Engineer: The target is chloroplastic 50S ribosomal protein L18 from Petrosaviidae.

Target sequence: MNKVPPPWFPSPAKRYVLRLFISLKYVTANVVDRKSGHIVVTASSVEKSLKEGLECGRACNAKAAAAVGEVLAMRLKVDGLAREAIHADATKEVAKKGFKNSAKVWAILNALRSQGINLILNDDKFGPW

Starting minibinder sequence: PSVVDRAMEAFRRNREELRRKGLSSEDREILRRMSLRELMSVYYLLELMGFDEDPNLRRVLKGVERIGERRLREIRRAQ

Analyst: All structures and binding effects here are computed predictions, not measurements.

Engineer: True or false: M40V is predicted to make the binder weaker.

Analyst: True, much weaker in the prediction. M40, on the binder's third helix, lies against the target's V94, F99, S102, V105, W106 and F126. With valine, no reliable complex emerges. Its short, branched side chain probably cannot fill this largely hydrophobic patch.

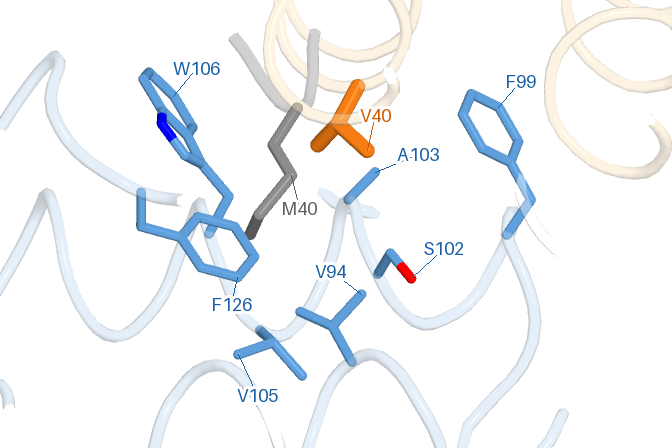
M40V, with the old side chain gray, the new one orange, and target residues including F99, W106 and F126 blue. The close-ups each come from a single predicted structure, whose polar contacts are dashed; the description keeps to bonds found in a majority of the models.

Engineer: Does E47F weaken or strengthen the predicted grip?

Analyst: Neither, the modelled grip is essentially unchanged. The glutamate on helix 3 only grazes the target's A62 and A103. Phenylalanine rests against target R58 and A103, while binder I75 loses contact with target K125. The change is not kept.

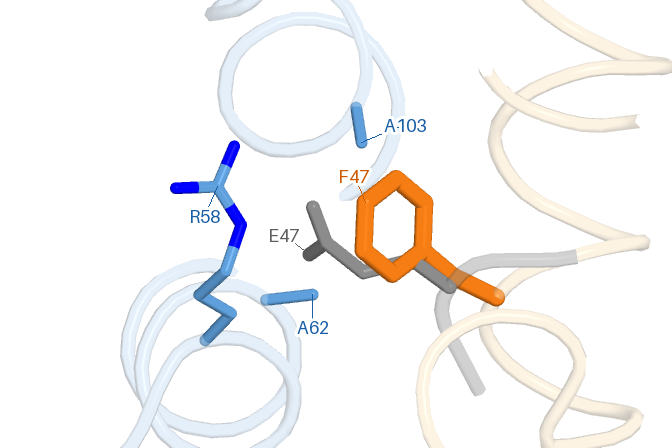
E47F with target residues R58, A62 and A103.

Engineer: Is A78I harmful or helpful?

Analyst: Neither, going by the prediction. A78, on helix 4, just brushes the target's K125, and isoleucine finds no lasting partner. The binder shifts and trades contacts elsewhere with no net benefit, so the starting sequence remains the best design so far.

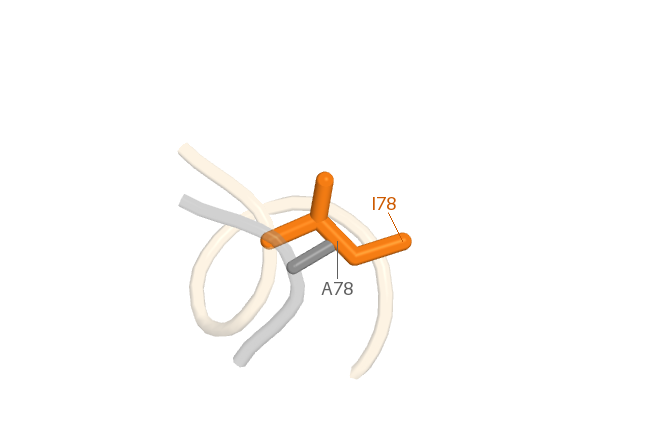
A78I, with the old binder laid onto the new pose and no target residue close enough to draw.

Engineer: Tell me whether the Y44D variant gains or loses predicted affinity.

Analyst: It loses a great deal of predicted affinity. The tyrosine on helix 3 covers the target's A62, A103, W106 and A107, whereas the aspartate variant has no convincing placement. Replacing a broad ring with a small charged group likely suits this nonpolar surface poorly.

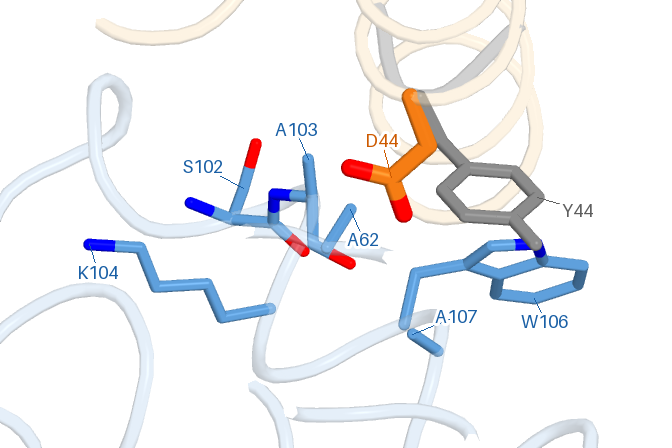
Y44D laid onto the earlier pose, with target residues including A62, A103 and W106.

Engineer: True or false: E47L weakens predicted binding.

Analyst: False, predicted binding becomes stronger. Where glutamate hardly reaches the target's A62 and A103, leucine settles against target R58, perhaps using the hydrocarbon stretch of that arginine. Phenylalanine also reaches R58 without a gain, so that contact alone does not explain it. E47L is carried forward.

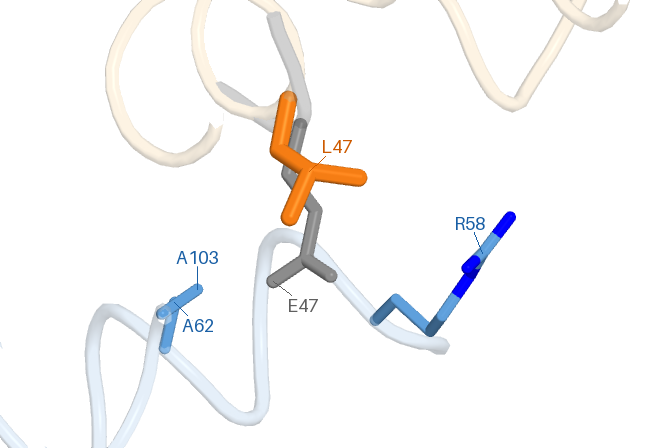
E47L with target residues R58, A62 and A103.

Engineer: Does adding L61I loosen or tighten the modelled grip?

Analyst: Neither, it is predicted to stay about the same. Both side chains at this helix 4 position only skim the target's R58. Elsewhere, binder Y43 gains a hydrogen bond to the backbone of target K100 and binder L72 meets target F99, but binder R76 leaves target A95. L61 stays.

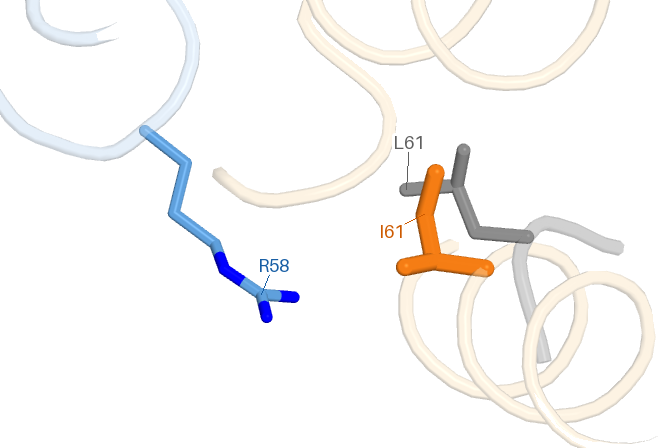
L61I with target residue R58.

Engineer: Is E69W harmful or helpful?

Analyst: Very harmful, according to the prediction. E69, on helix 4, leans on the target's F99 and hydrogen-bonds to its backbone. The tryptophan variant has no dependable bound arrangement, plausibly because the bulky ring cannot replace the carboxylate as a hydrogen-bond acceptor.

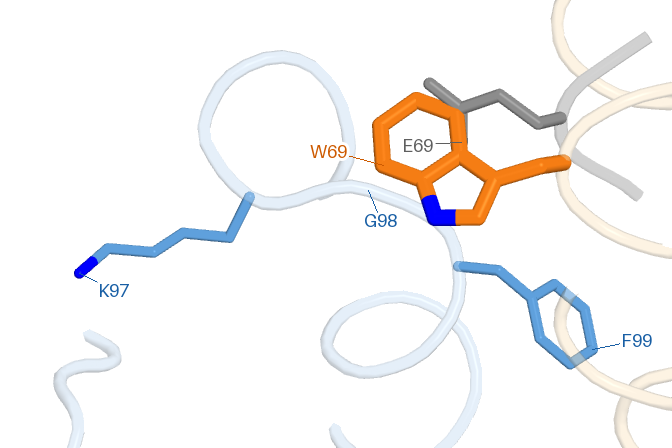
E69W with target residues K97, G98 and F99.

Engineer: Does the M40F variant gain or lose computed affinity?

Analyst: It gains computed affinity. Phenylalanine keeps methionine's contacts with target F99, S102 and W106, gives up V94, V105 and F126, and adds A103 and W129. A rigid ring may fit better among these aromatic residues.

The binder also shifts. Its Y44 reaches target K63 and A66 and its L47 reaches target A62, while its R37, Y43 and Y44 let go of target F126, K100 and A103, respectively. M40F+E47L is now the best design so far.

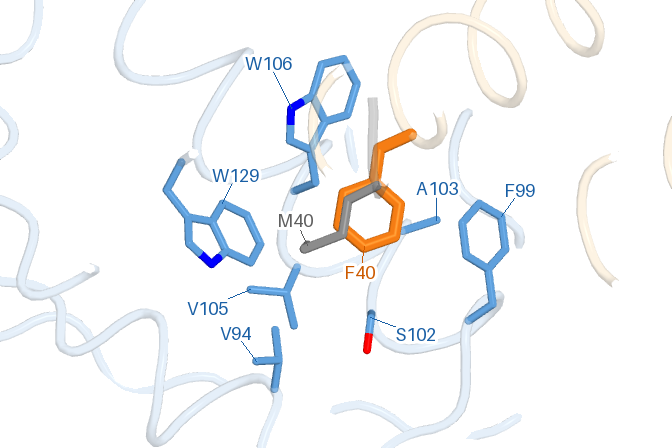
M40F with target residues including F99, A103, W106 and W129.

Engineer: True or false: on this new background, E69W is predicted to weaken binding.

Analyst: True, predicted binding is again far weaker. Binder E69 now touches target G98 as well as F99 and retains its hydrogen bond to the F99 backbone. Tryptophan again leaves the placement uncertain, so F40 apparently cannot compensate.

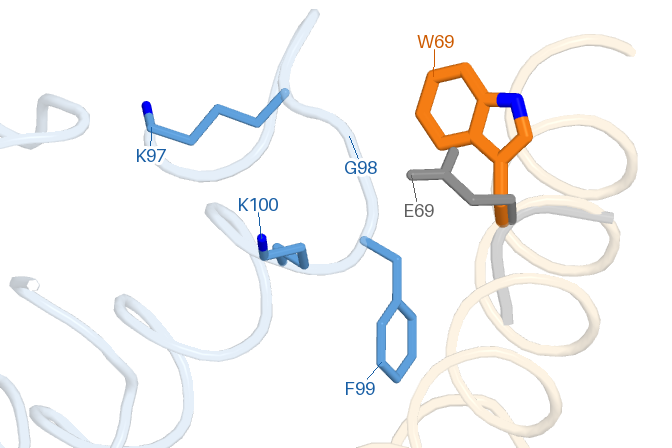
E69W laid onto the earlier pose, with target residues K97, G98, F99 and K100.

Engineer: Does F40L weaken or strengthen the predicted hold?

Analyst: It greatly weakens the predicted hold. Leucine still meets the target's F99, S102, A103 and W106, but misses W129. Being hydrophobic seems insufficient here, and the ring's size and flat face probably matter.

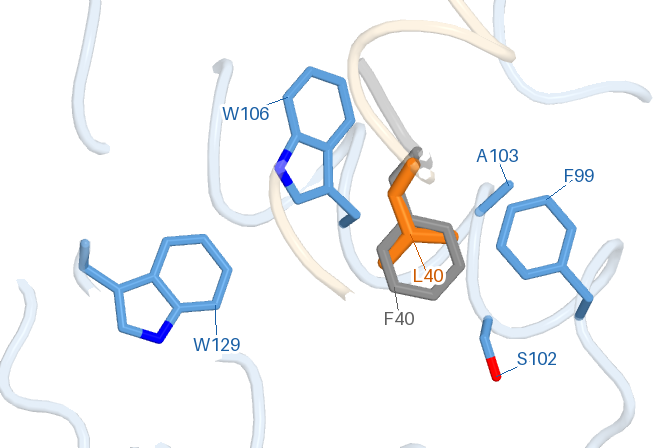
F40L with target residues F99, S102, A103, W106 and W129.

Engineer: Is S35A harmful or helpful?

Analyst: Strongly harmful, the prediction suggests. S35 sits in the binder loop just before helix 3 and has no stable contact with the target, yet alanine yields no credible complex. The contacts do not explain this. Serine's hydroxyl might cap the start of the helix, which alanine cannot do.

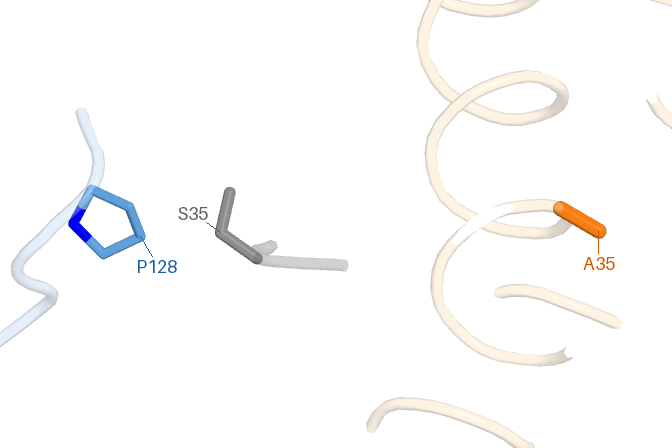
S35A laid onto the earlier pose, with target residue P128.

Engineer: Tell me whether S41M raises or lowers expected affinity.

Analyst: Expected affinity falls sharply. Both residues at this helix 3 position touch the target's W106, but with methionine the binder moves. Its L36 and R37 gain contacts, while its F40 loses target A103 and W129 and its Y44 loses target K63. The longer side chain may push those aromatic neighbours out of place.

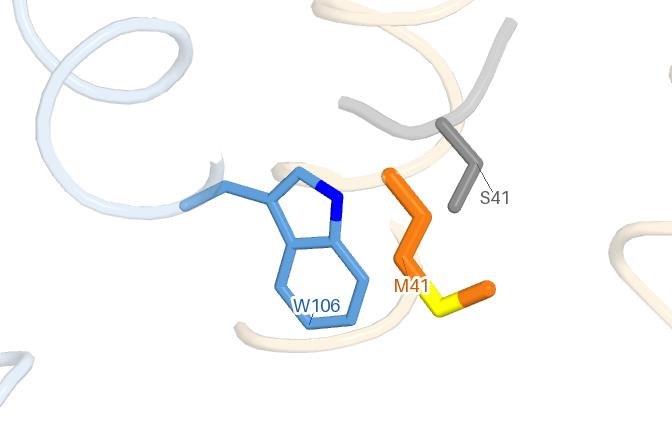
S41M with target residue W106.

Engineer: True or false: Y44F makes for a weaker binder in the prediction.

Analyst: False; predicted binding barely shifts. Phenylalanine preserves tyrosine's contacts with target A62, A66 and W106, dropping only K63. Together with Y44D, this suggests that the ring matters more than the hydroxyl. The best design so far keeps Y44.

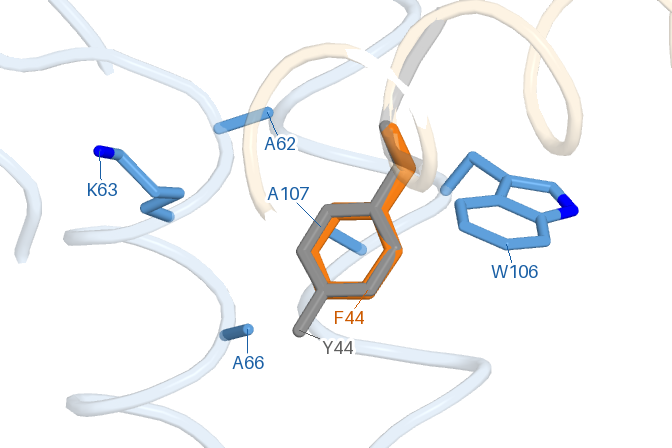
Y44F with target residues including A62, K63, A66 and W106.

Engineer: Does G68A weaken or strengthen the computed grip?

Analyst: The computed grip becomes far weaker. G68, on helix 4, lies just within reach of the target's F99, and the alanine variant has no well-defined docking. Alanine usually stabilizes a helix better than glycine, so the likelier problem is a lack of room for its methyl group.

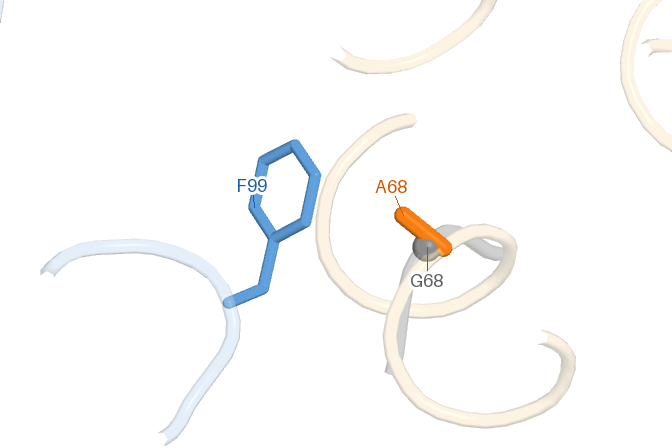
G68A with target residue F99.

Engineer: Is G68F harmful or helpful?

Analyst: It is predicted to be very harmful. Glycine's faint contact with target F99 gives way to a complex too uncertain to interpret. As with alanine, the side chain may occupy space that the target's ring needs.

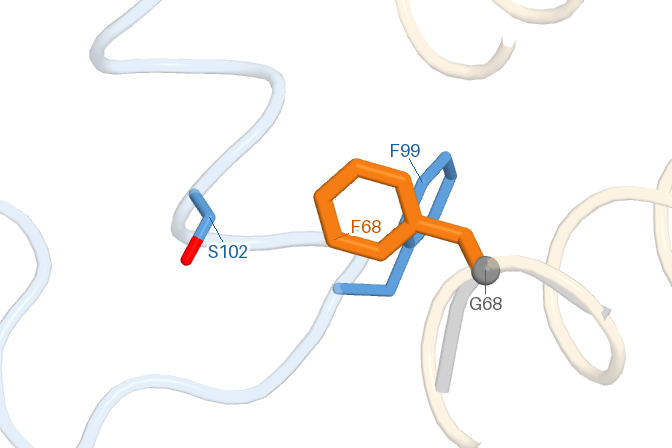
G68F laid onto the earlier pose, with target residues F99 and S102.

Engineer: Does the L47F variant gain or lose modelled affinity?

Analyst: It loses modelled affinity heavily. Binder L47 now nestles against target A62 and K63, and phenylalanine gives no trustworthy pose. The same ring is tolerated in the starting design, so the shift that accompanies M40F may leave less room here.

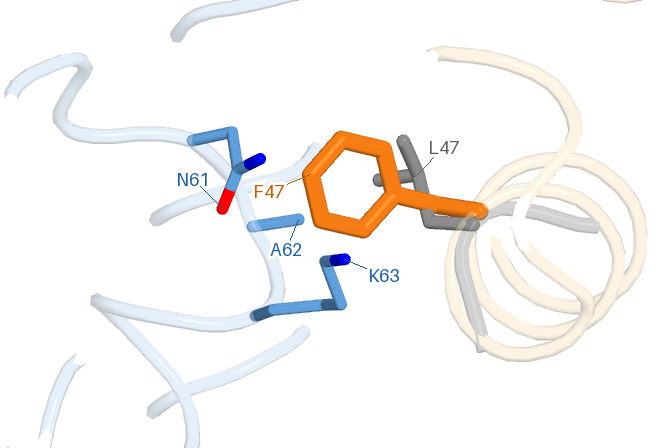
L47F laid onto the earlier pose, with target residues N61, A62 and K63.

Engineer: True or false: F40V weakens predicted binding.

Analyst: True, it is predicted to be far weaker. Valine retains target F99, S102, W106 and W129 but loses A103. The binder repositions, making some new contacts while its Y44 leaves target K63 and A66 and its L47 leaves target A62. Touching W129 is evidently not enough, and filling the space probably counts for more.

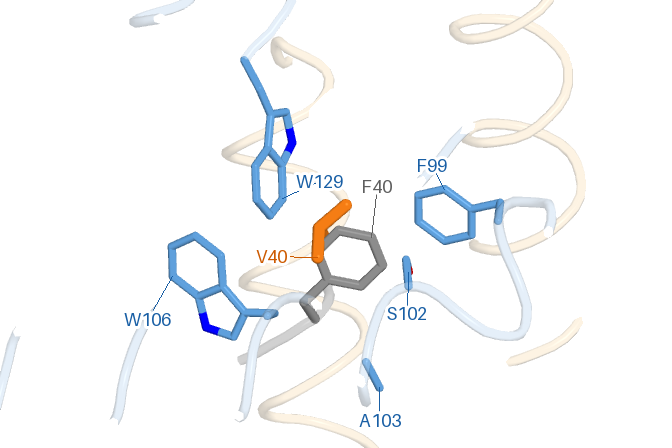
F40V with target residues F99, S102, A103, W106 and W129.

Engineer: Does E69V loosen or tighten the predicted grip?

Analyst: It loosens the predicted grip severely. Glutamate lies along target G98 and F99 and bonds to the F99 backbone, whereas valine produces no reliable placement. With both a small and a large replacement faring badly, the lost hydrogen bond is a likelier cause than bulk alone.

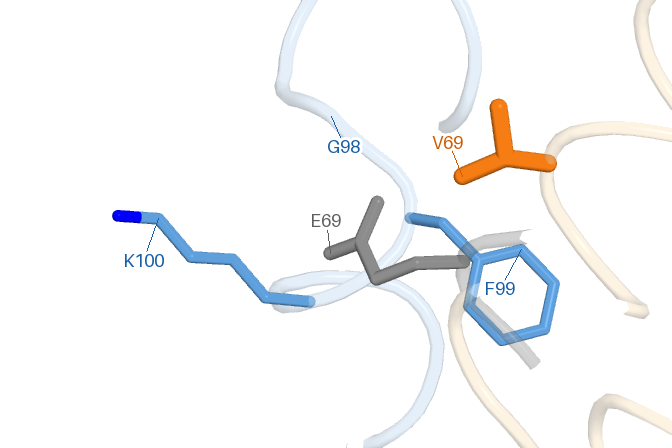
E69V with target residues G98, F99 and K100.

Engineer: Which design is best overall?

Analyst: M40F+E47L, which is predicted to bind far better than the start and has a confidently modelled interface.

Final sequence: PSVVDRAMEAFRRNREELRRKGLSSEDREILRRMSLRELFSVYYLLLLMGFDEDPNLRRVLKGVERIGERRLREIRRAQ

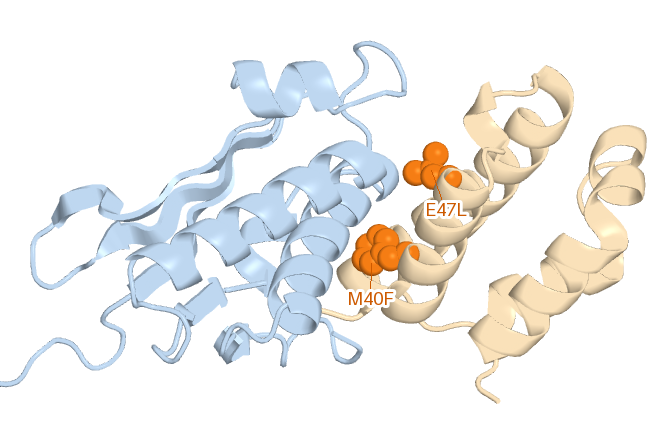
The whole final complex, with the target pale blue, the binder pale orange, and the M40F and E47L side chains as orange spheres.

Engineer: What does this target want from a binder?

Analyst: The predictions favor a hydrophobic face on helix 3, set against the target's F99 and W106. Binder position 40 does best with phenylalanine, which also reaches target W129. Position 44 suits either tyrosine or phenylalanine, and position 47 favors leucine beside target A62 and K63.

On helix 4, they favor glutamate at 69 to bond with the target's F99 backbone, and glycine at 68, probably to leave room for that residue's ring. Binder L36, L39, Y43, E65 and L72 also surround target F99. Binder D52 forms a salt bridge with target K63, and binder R76 hydrogen-bonds to the backbone of target V94 and K97, though no variant tests these supporting residues.

The predictions also favor keeping the binder's serines at 35 and 41 over alanine and methionine, respectively. They argue against valine or leucine at 40, aspartate at 44, phenylalanine at 47 once F40 is present, added bulk at 68, and hydrophobic replacements at 69.